# Tuning a minibinder against a ParB-like nuclease family protein

The surface this binder covered was a largely hydrophobic patch of helices, bordered by loops carrying a tryptophan and several charged side chains. It belongs to a ParB-like nuclease family protein from Bacteroidota, and the sequence may represent a single domain.

Target: MNNIPTVPIEKVSLEENYYEDTDGYVYSATKLIEHSKQYPIFDMPLSGIDLRRSTWEINDLDDFIHHAKRCTDTDLKHPIILDRYGTIADGCHRVVKAIVLGKRTIKAIRLETMPPYDRIEKNSQKNE

Starting minibinder, 75 residues: MKEFDKVLELVRKLFNDEGLLELVEKIREALEDGDYEKFMKYFKEFQEKFPDYILIAFILIYALIEAISEREEKQ

Structure prediction before any mutation:
Amino acid sequence: MNNIPTVPIEKVSLEENYYEDTDGYVYSATKLIEHSKQYPIFDMPLSGIDLRRSTWEINDLDDFIHHAKRCTDTDLKHPIILDRYGTIADGCHRVVKAIVLGKRTIKAIRLETMPPYDRIEKNSQKNE
Amino acid sequence: MKEFDKVLELVRKLFNDEGLLELVEKIREALEDGDYEKFMKYFKEFQEKFPDYILIAFILIYALIEAISEREEKQ
Repeated sequence: MNNIPTVPIEKVSLEENYYEDTDGYVYSATKLIEHSKQYPIFDMPLSGIDLRRSTWEINDLDDFIHHAKRCTDTDLKHPIILDRYGTIADGCHRVVKAIVLGKRTIKAIRLETMPPYDRIEKNSQKNE
Repeated sequence: MKEFDKVLELVRKLFNDEGLLELVEKIREALEDGDYEKFMKYFKEFQEKFPDYILIAFILIYALIEAISEREEKQ
């Protein structure tokens, strides 16, 4: 069984394989990655990435260790995906790794449009 | 280590919140002591009080863990 955080998934879980934007729209990582192929890869300054408003929820030590292990195991060769607002849509663990390694830039793709969403989560808008 | 200090400096500049910085220091101390029960207690408190900054706190702690691991390997 191969657990590669940047690869499209044969088995999908919401926690690992979806992105919810600030408007509550939810997108599969598979759709985001496929849609991103039409855009060029560029070197994004890490200082320009908004690190706030993470949807991560760490409830116990196992959750923390899981995220830390994903940061250690991830591969910086694969570009991160920024949504149309510049927010990290895919590759948050790669951003963490790059910052900790002292990099100045990270390979990125910036979406100009989003693919069709999979669903809408109204609860995110209610928390505003 | 340089990376940890850079992220801590960013947190200090952006928030200038003594309560936030105090909580980050408690998390740091618990991790250095190997007291993982306190570590999770304070991390969850941070998560409740400062939900927008969970990723920044994670980066600080992950950088600290990497620095500690490097010291132990040299010994």

All structures and binding effects here were computed, not measured.

At the start, binder helix 4 laid L55, F58, I59 and Y62 across target L51, W56, F64, V96 and their neighbours. Binder helix 3 covered the flank around target I58 and L61. Each round changed the best design so far, called the parent.

## Round 1

Predicted binding after E3Y/L10Y/L14I/I54K was stronger, making this the parent. Binder I54 had only grazed target W56, whereas K54 formed a salt bridge with target E57. Binder Y3 traded target V100 for L101 while staying against G102, and binder positions 10 and 14 made no lasting contact. The charge pair may have helped, but it was not tested alone.

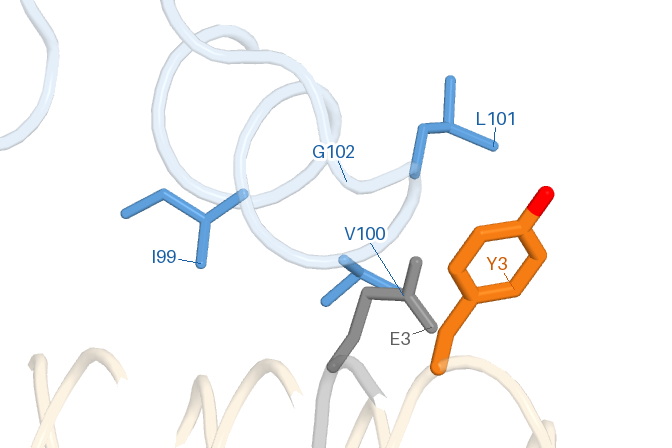
E3Y near target V100, L101 and G102, with the old side chain gray, the new one orange and target residues blue. Only one of the repeated predictions is pictured each time, with dashes for its possible hydrogen bonds; the discussion ignores those that don't recur across predictions.

## Round 2

For Y10F/D52E/L55M/F58L, the computed result was a large loss relative to the parent. The binder could not be placed reliably, leaving no new contacts to inspect. In the parent, F58 had lain in a pocket including target W56, F64 and V96, with binder L55 against target L51 and W56. Disturbing both may have been costly.

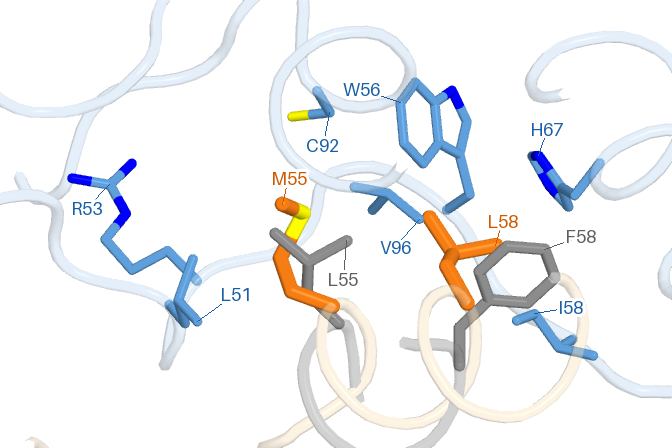
F58L and L55M among target L51, W56, I58 and V96.

## Round 3

Basically, Y3L/M40R/L55Q/Y62F pushed predicted binding far downward. No dependable complex emerged. Y62F removed the hydroxyl that had bonded to target T72, while M40R and L55Q put polar groups where the binder had touched target L61 and L51. Any of these could have contributed.

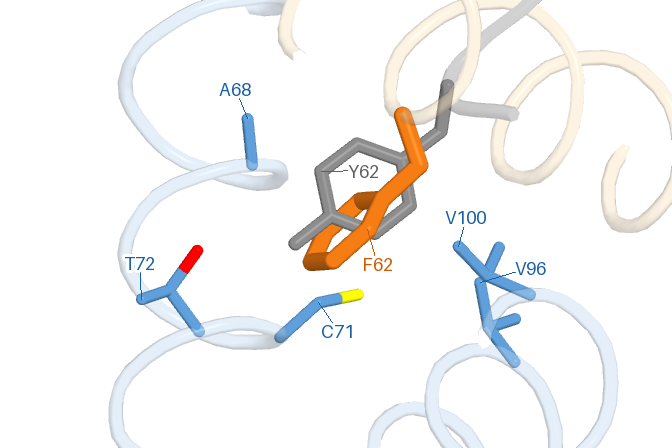
Y62F beside target A68, C71, T72 and V100.

## Round 4

E37K/D52E/Y53Q/F58L appeared to impair modelled binding severely. Binder Y53 had rested against target R52 and binder F58 had filled the pocket, but their replacements could not be located with confidence. This round shared D52E and F58L with round 2, which cast suspicion on both without separating them.

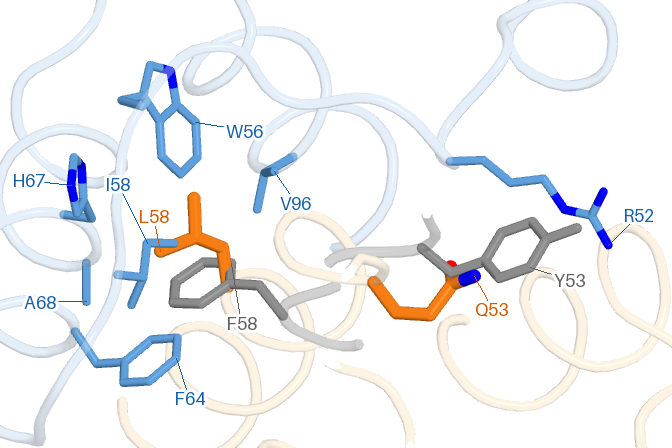
F58L and Y53Q with target R52, W56 and F64.

## Round 5

In this binder, I27Q/D33N/L55M did not appreciably alter predicted binding, so the parent stayed. Binder positions 27 and 33 lay off the interface. M55 kept target L51 and W56 and added S54 and C92, while contacts elsewhere, including the binder's K54 salt bridge, disappeared. A flexible hydrophobic side chain seemed tolerable at position 55.

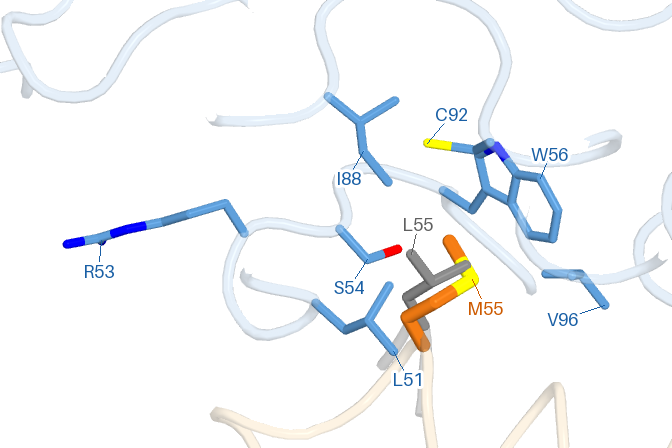
L55M against target L51, S54, W56 and C92.

## Round 6

Modelled binding after K6N/K13E/F58L/I65F was stronger, and all four changes were carried forward. The binder shifted and engaged more of helix 1: N6 bonded to the backbone of target V100, E13 and E9 paired with target R104, and Y10 reached target L51. Binder position 65 moved from target F64 to A68 and K69.

Binder L58 touched less of the pocket than phenylalanine had, so the gains along helix 1 may have outweighed a cost there.

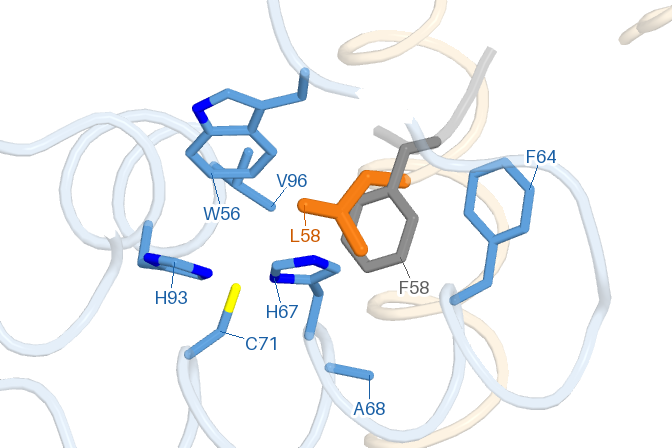
F58L near target F64, H67 and V96.

## Round 7

For Y53D/A67D, the predicted result was a gain, and the variant became the parent. In the binder loop, Y53 had simply leaned on target R52; D53 kept that contact and added a salt bridge. Binder position 67 had no stable contact either way. Charge complementarity was thus the likelier explanation, although binder E9 lost its pairing with target R104.

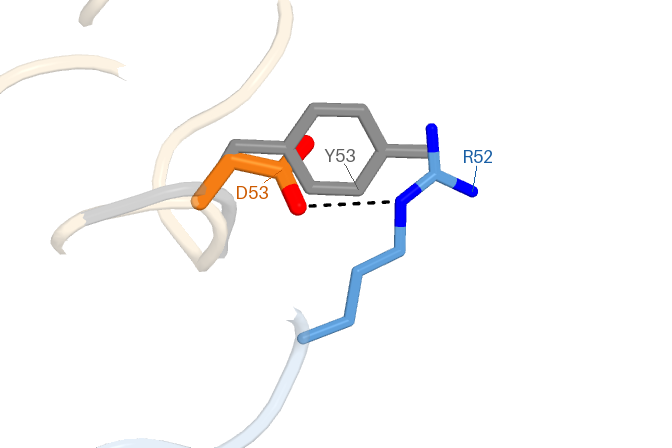
Y53D next to target R52.

## Round 8

V7A/Q47K nudged up against no doubt in the predictions: binding went downward. Binder K47 gained hydrogen bonds to the backbone of target I58 and N59. However, V7 had packed against target V100, and the shorter alanine merely brushed target I99. Binder I56 also left target L51, so lost hydrophobic packing may have outweighed the new bonds.

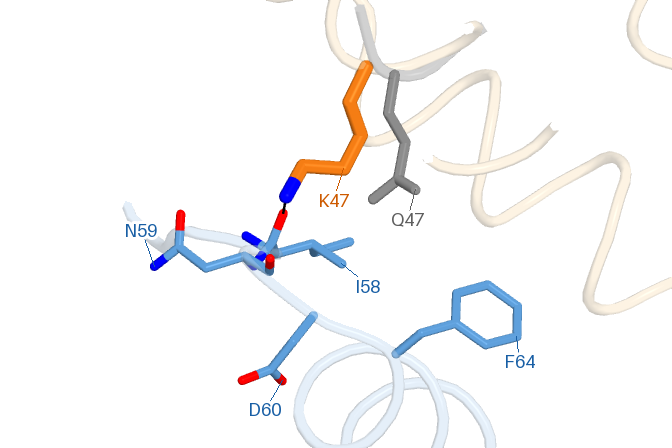
Q47K beside target I58, N59, D60 and F64.

## Round 9

V7P/F15E appeared to impair computed binding greatly. Binder P7 only skimmed target V100, and E15 hardly reached target R52, where F15 had packed. An opposite charge nearby did not produce a salt bridge. Proline, which lacks a backbone hydrogen-bond donor, may also have disturbed helix 1.

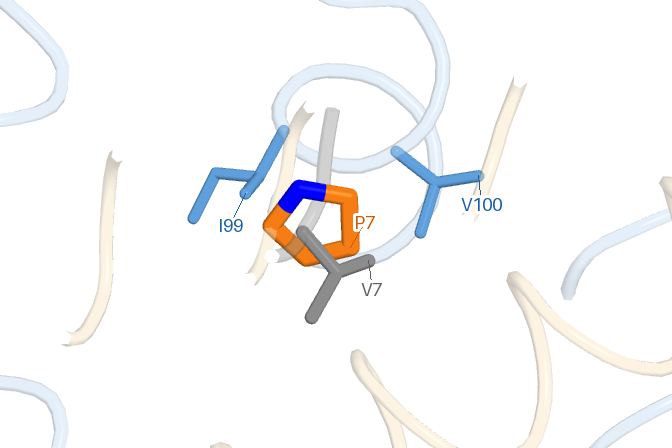
V7P near target I99 and V100.

## Round 10

In this binder, F43I/K54A/A57S sharply reduced predicted binding. Binder F43, A57 and L58 had all touched target F64, and all let go of it. Position 54 made only glancing contacts before and after. Uncovering the target's aromatic ring was a plausible cause.

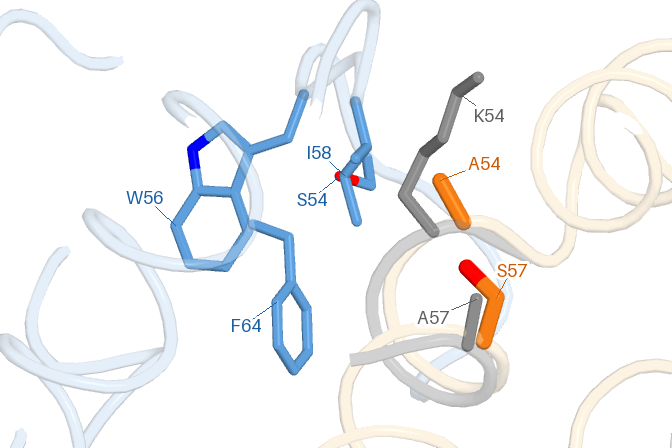
K54A and A57S with target S54, W56, I58 and F64.

## Round 11

Computed binding after F15Y/L58F/I61P was stronger, giving a new parent. The restored F58 kept leucine's contacts and added target I58, A68 and C71, as would suit a broad ring in a roomy pocket. Binder Y15 left target R52, and P61 retained little of isoleucine's contact with target F64. Refilling the pocket looked the likeliest benefit, though it was not isolated.

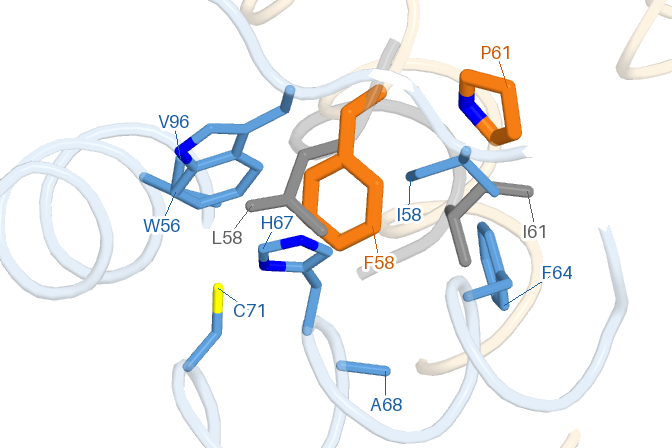
L58F and I61P among target W56, I58, F64 and C71.

## Round 12

For Y3F/V7I/L55I/F58P, the modelled result was a heavy loss relative to the parent. The binder shifted, with P58 touching target T55 and W56 instead of spanning the pocket. Binder I55 kept target L51 but lost W56, C92 and V96, and binder I7 lost target V100. Proline removed the ring and may have distorted helix 4 too.

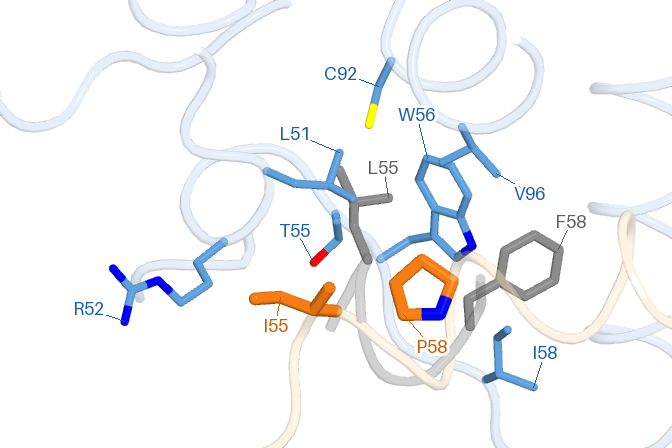
F58P and L55I near target L51, R52, T55 and W56.

## Round 13

Basically, Y10F/Y36H/I59W/E66D drove expected binding steeply downward. There was no trustworthy placement to explain why. Y10F removed the hydroxyl that had bonded to the backbone of target L46, and tryptophan may have been too bulky where binder I59 had met target V96 and I99.

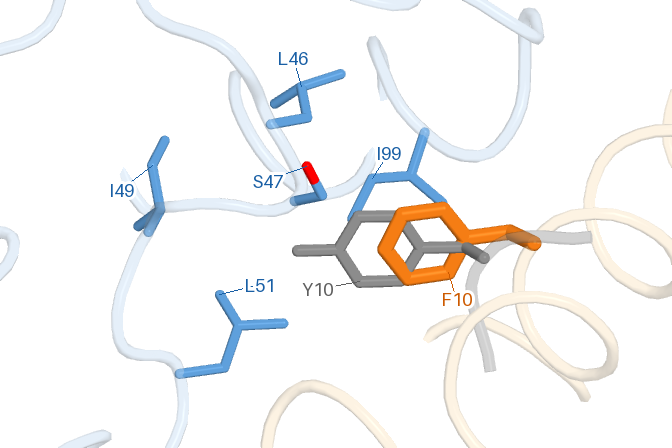
Y10F beside target L46, L51 and I99.

## Round 14

F58L/P61L appeared to weaken predicted binding drastically. Binder L61 packed against target F64, but L58 gave up target H67, A68, C71 and V96. Binder Y36 and F39 also came off target L61. Replacing a helical proline with a good helix former evidently did not compensate.

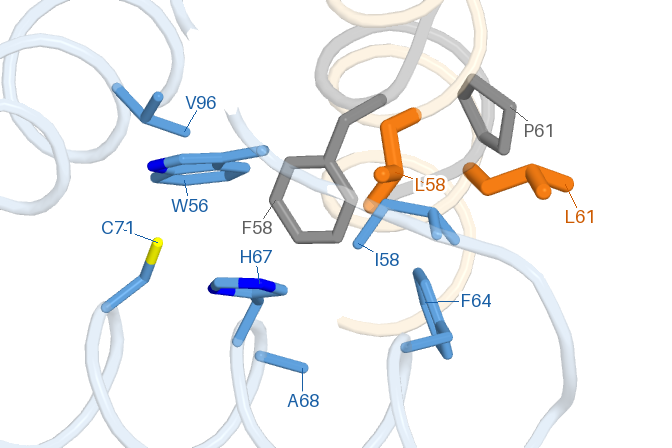
F58L and P61L with target F64, H67, A68 and C71.

## Round 15

In this binder, A57Q/F58L greatly reduced computed binding. Position 57 had no persistent contact in either form, while L58 lost target W56, A68 and C71. This pointed to an underfilled pocket, though glutamine could have acted indirectly. Leucine's success in round 6 had come alongside new helix 1 contacts.

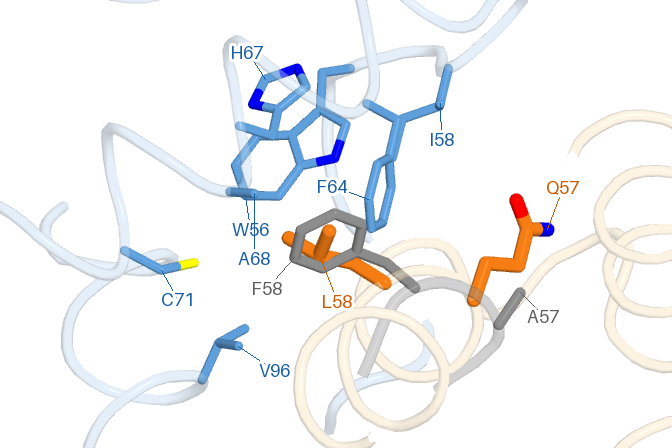
F58L and A57Q near target W56, A68, C71 and V96.

## Round 16

Predicted binding after F39A/M40L/L55I/F58I was much weaker. Binder positions 39 and 40 released target D60, L61 and F64, and neither new isoleucine reached target V96. Staying hydrophobic was apparently insufficient when the side chains had less reach or a different shape.

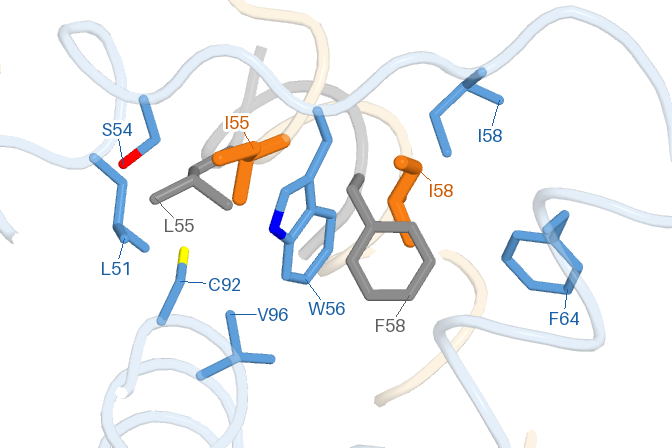
F58I and L55I among target L51, W56, F64 and V96.

## Round 17

For Y10F/F39Q/F43E/K44R, the computed result was a loss against the parent. Binder F10 kept tyrosine's packing but lost the bond to target L46. Binder Q39, E43 and R44 made no sustained contact, where their predecessors had held target I58, N59, L61 and F64. Polar replacements for the two rings probably suited this greasy flank poorly.

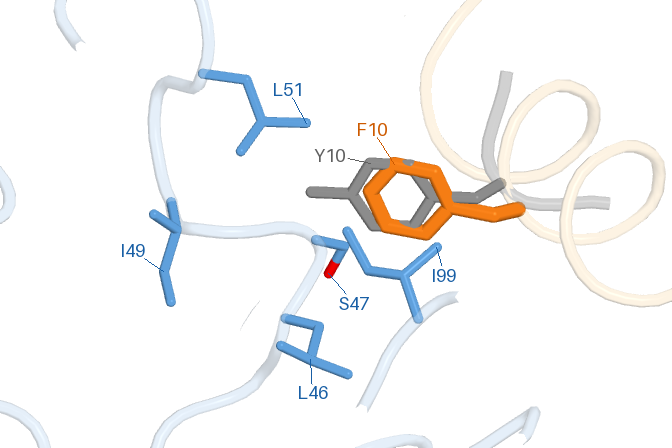
Y10F with target L46, I49, L51 and I99.

## Round 18

Basically, Q47K/A57Q/F58L pushed modelled binding downward. Binder L58 lost target A68, C71 and V96, and binder Q57 stayed off the interface. K47 bonded to the backbone of target I58, just as glutamine had. The loss was milder than in round 15, which lacked only Q47K, so lysine may have helped, although its own contacts did not show why.

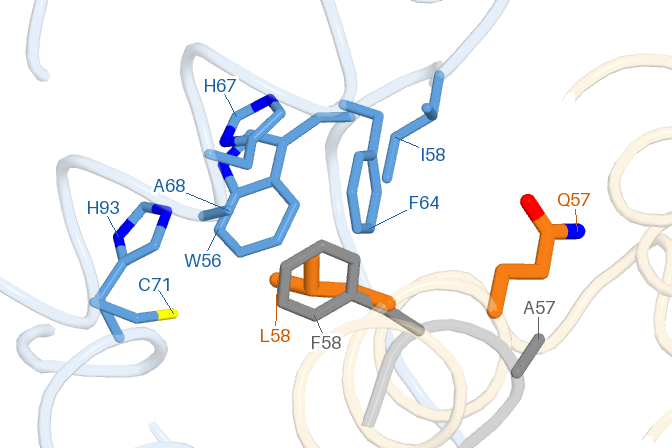
F58L and A57Q beside target W56, I58, F64 and H67.

## Round 19

F39W/L55F/Y62W appeared to impair predicted binding severely. Binder W62 added target F64 and K97 but lost the hydrogen bond to T72. Binder F55 lost target S54, W56 and C92, and binder W39 left the interface. The larger rings seemingly fitted less well.

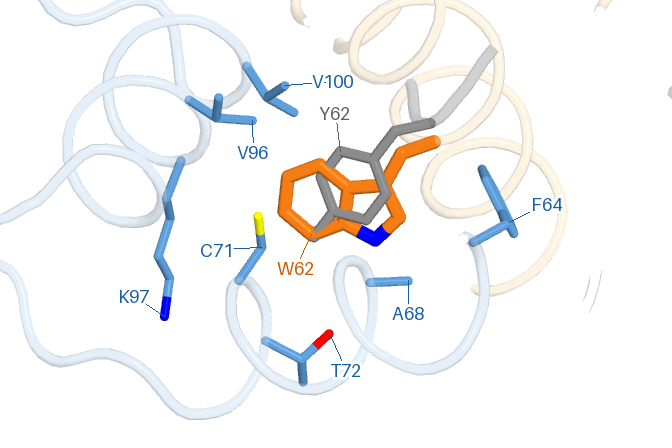
Y62W near target F64, T72, K97 and V100.

## What the target wants from a binder

The best design came from round 11, with a confidently modelled interface and predicted binding far stronger than the start. It carried E3Y/K6N/L10Y/K13E/L14I/F15Y/Y53D/I54K/I61P/I65F/A67D.

Final sequence: MKYFDNVLEYVREIYNDEGLLELVEKIREALEDGDYEKFMKYFKEFQEKFPDDKLIAFILPYALFEDISEREEKQ

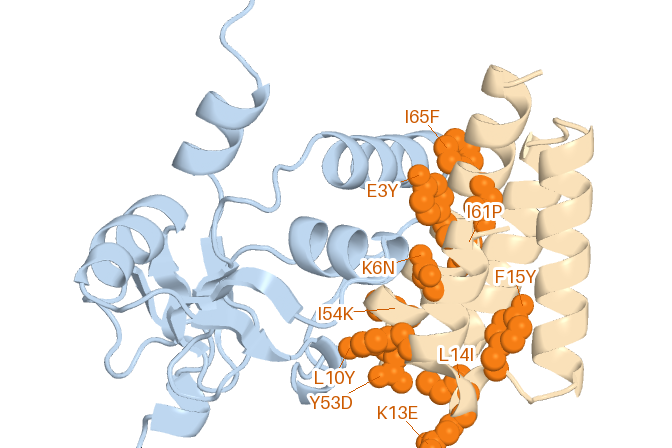
The final complex, with the target pale blue, the binder pale orange and side chains differing from the start as orange spheres.

The predictions favored a hydrophobic centre on binder helix 4: phenylalanine at 58 spanning target W56, F64 and V96, leucine or perhaps methionine at 55, isoleucine at 59, and tyrosine at 62 bonding to target T72. On binder helix 3, they favored Y36, F39, M40 and F43 covering the flank around target L61 and F64. On binder helix 1, they favored V7 against target V100, with N6 and Y10 bonding to the target backbone. At the rim, the preferred design matched charges, with binder D53 near target R52 and binder K54 paired with target E57.

The predictions generally disfavored shrinking binder position 58, stripping the helix 3 rings, enlarging well-fitted side chains to tryptophan, and placing proline at 7 or 58, although it was tolerated at 61. Because changes came in groups, these preferences remain inferences, with the most repeated support behind phenylalanine at 58.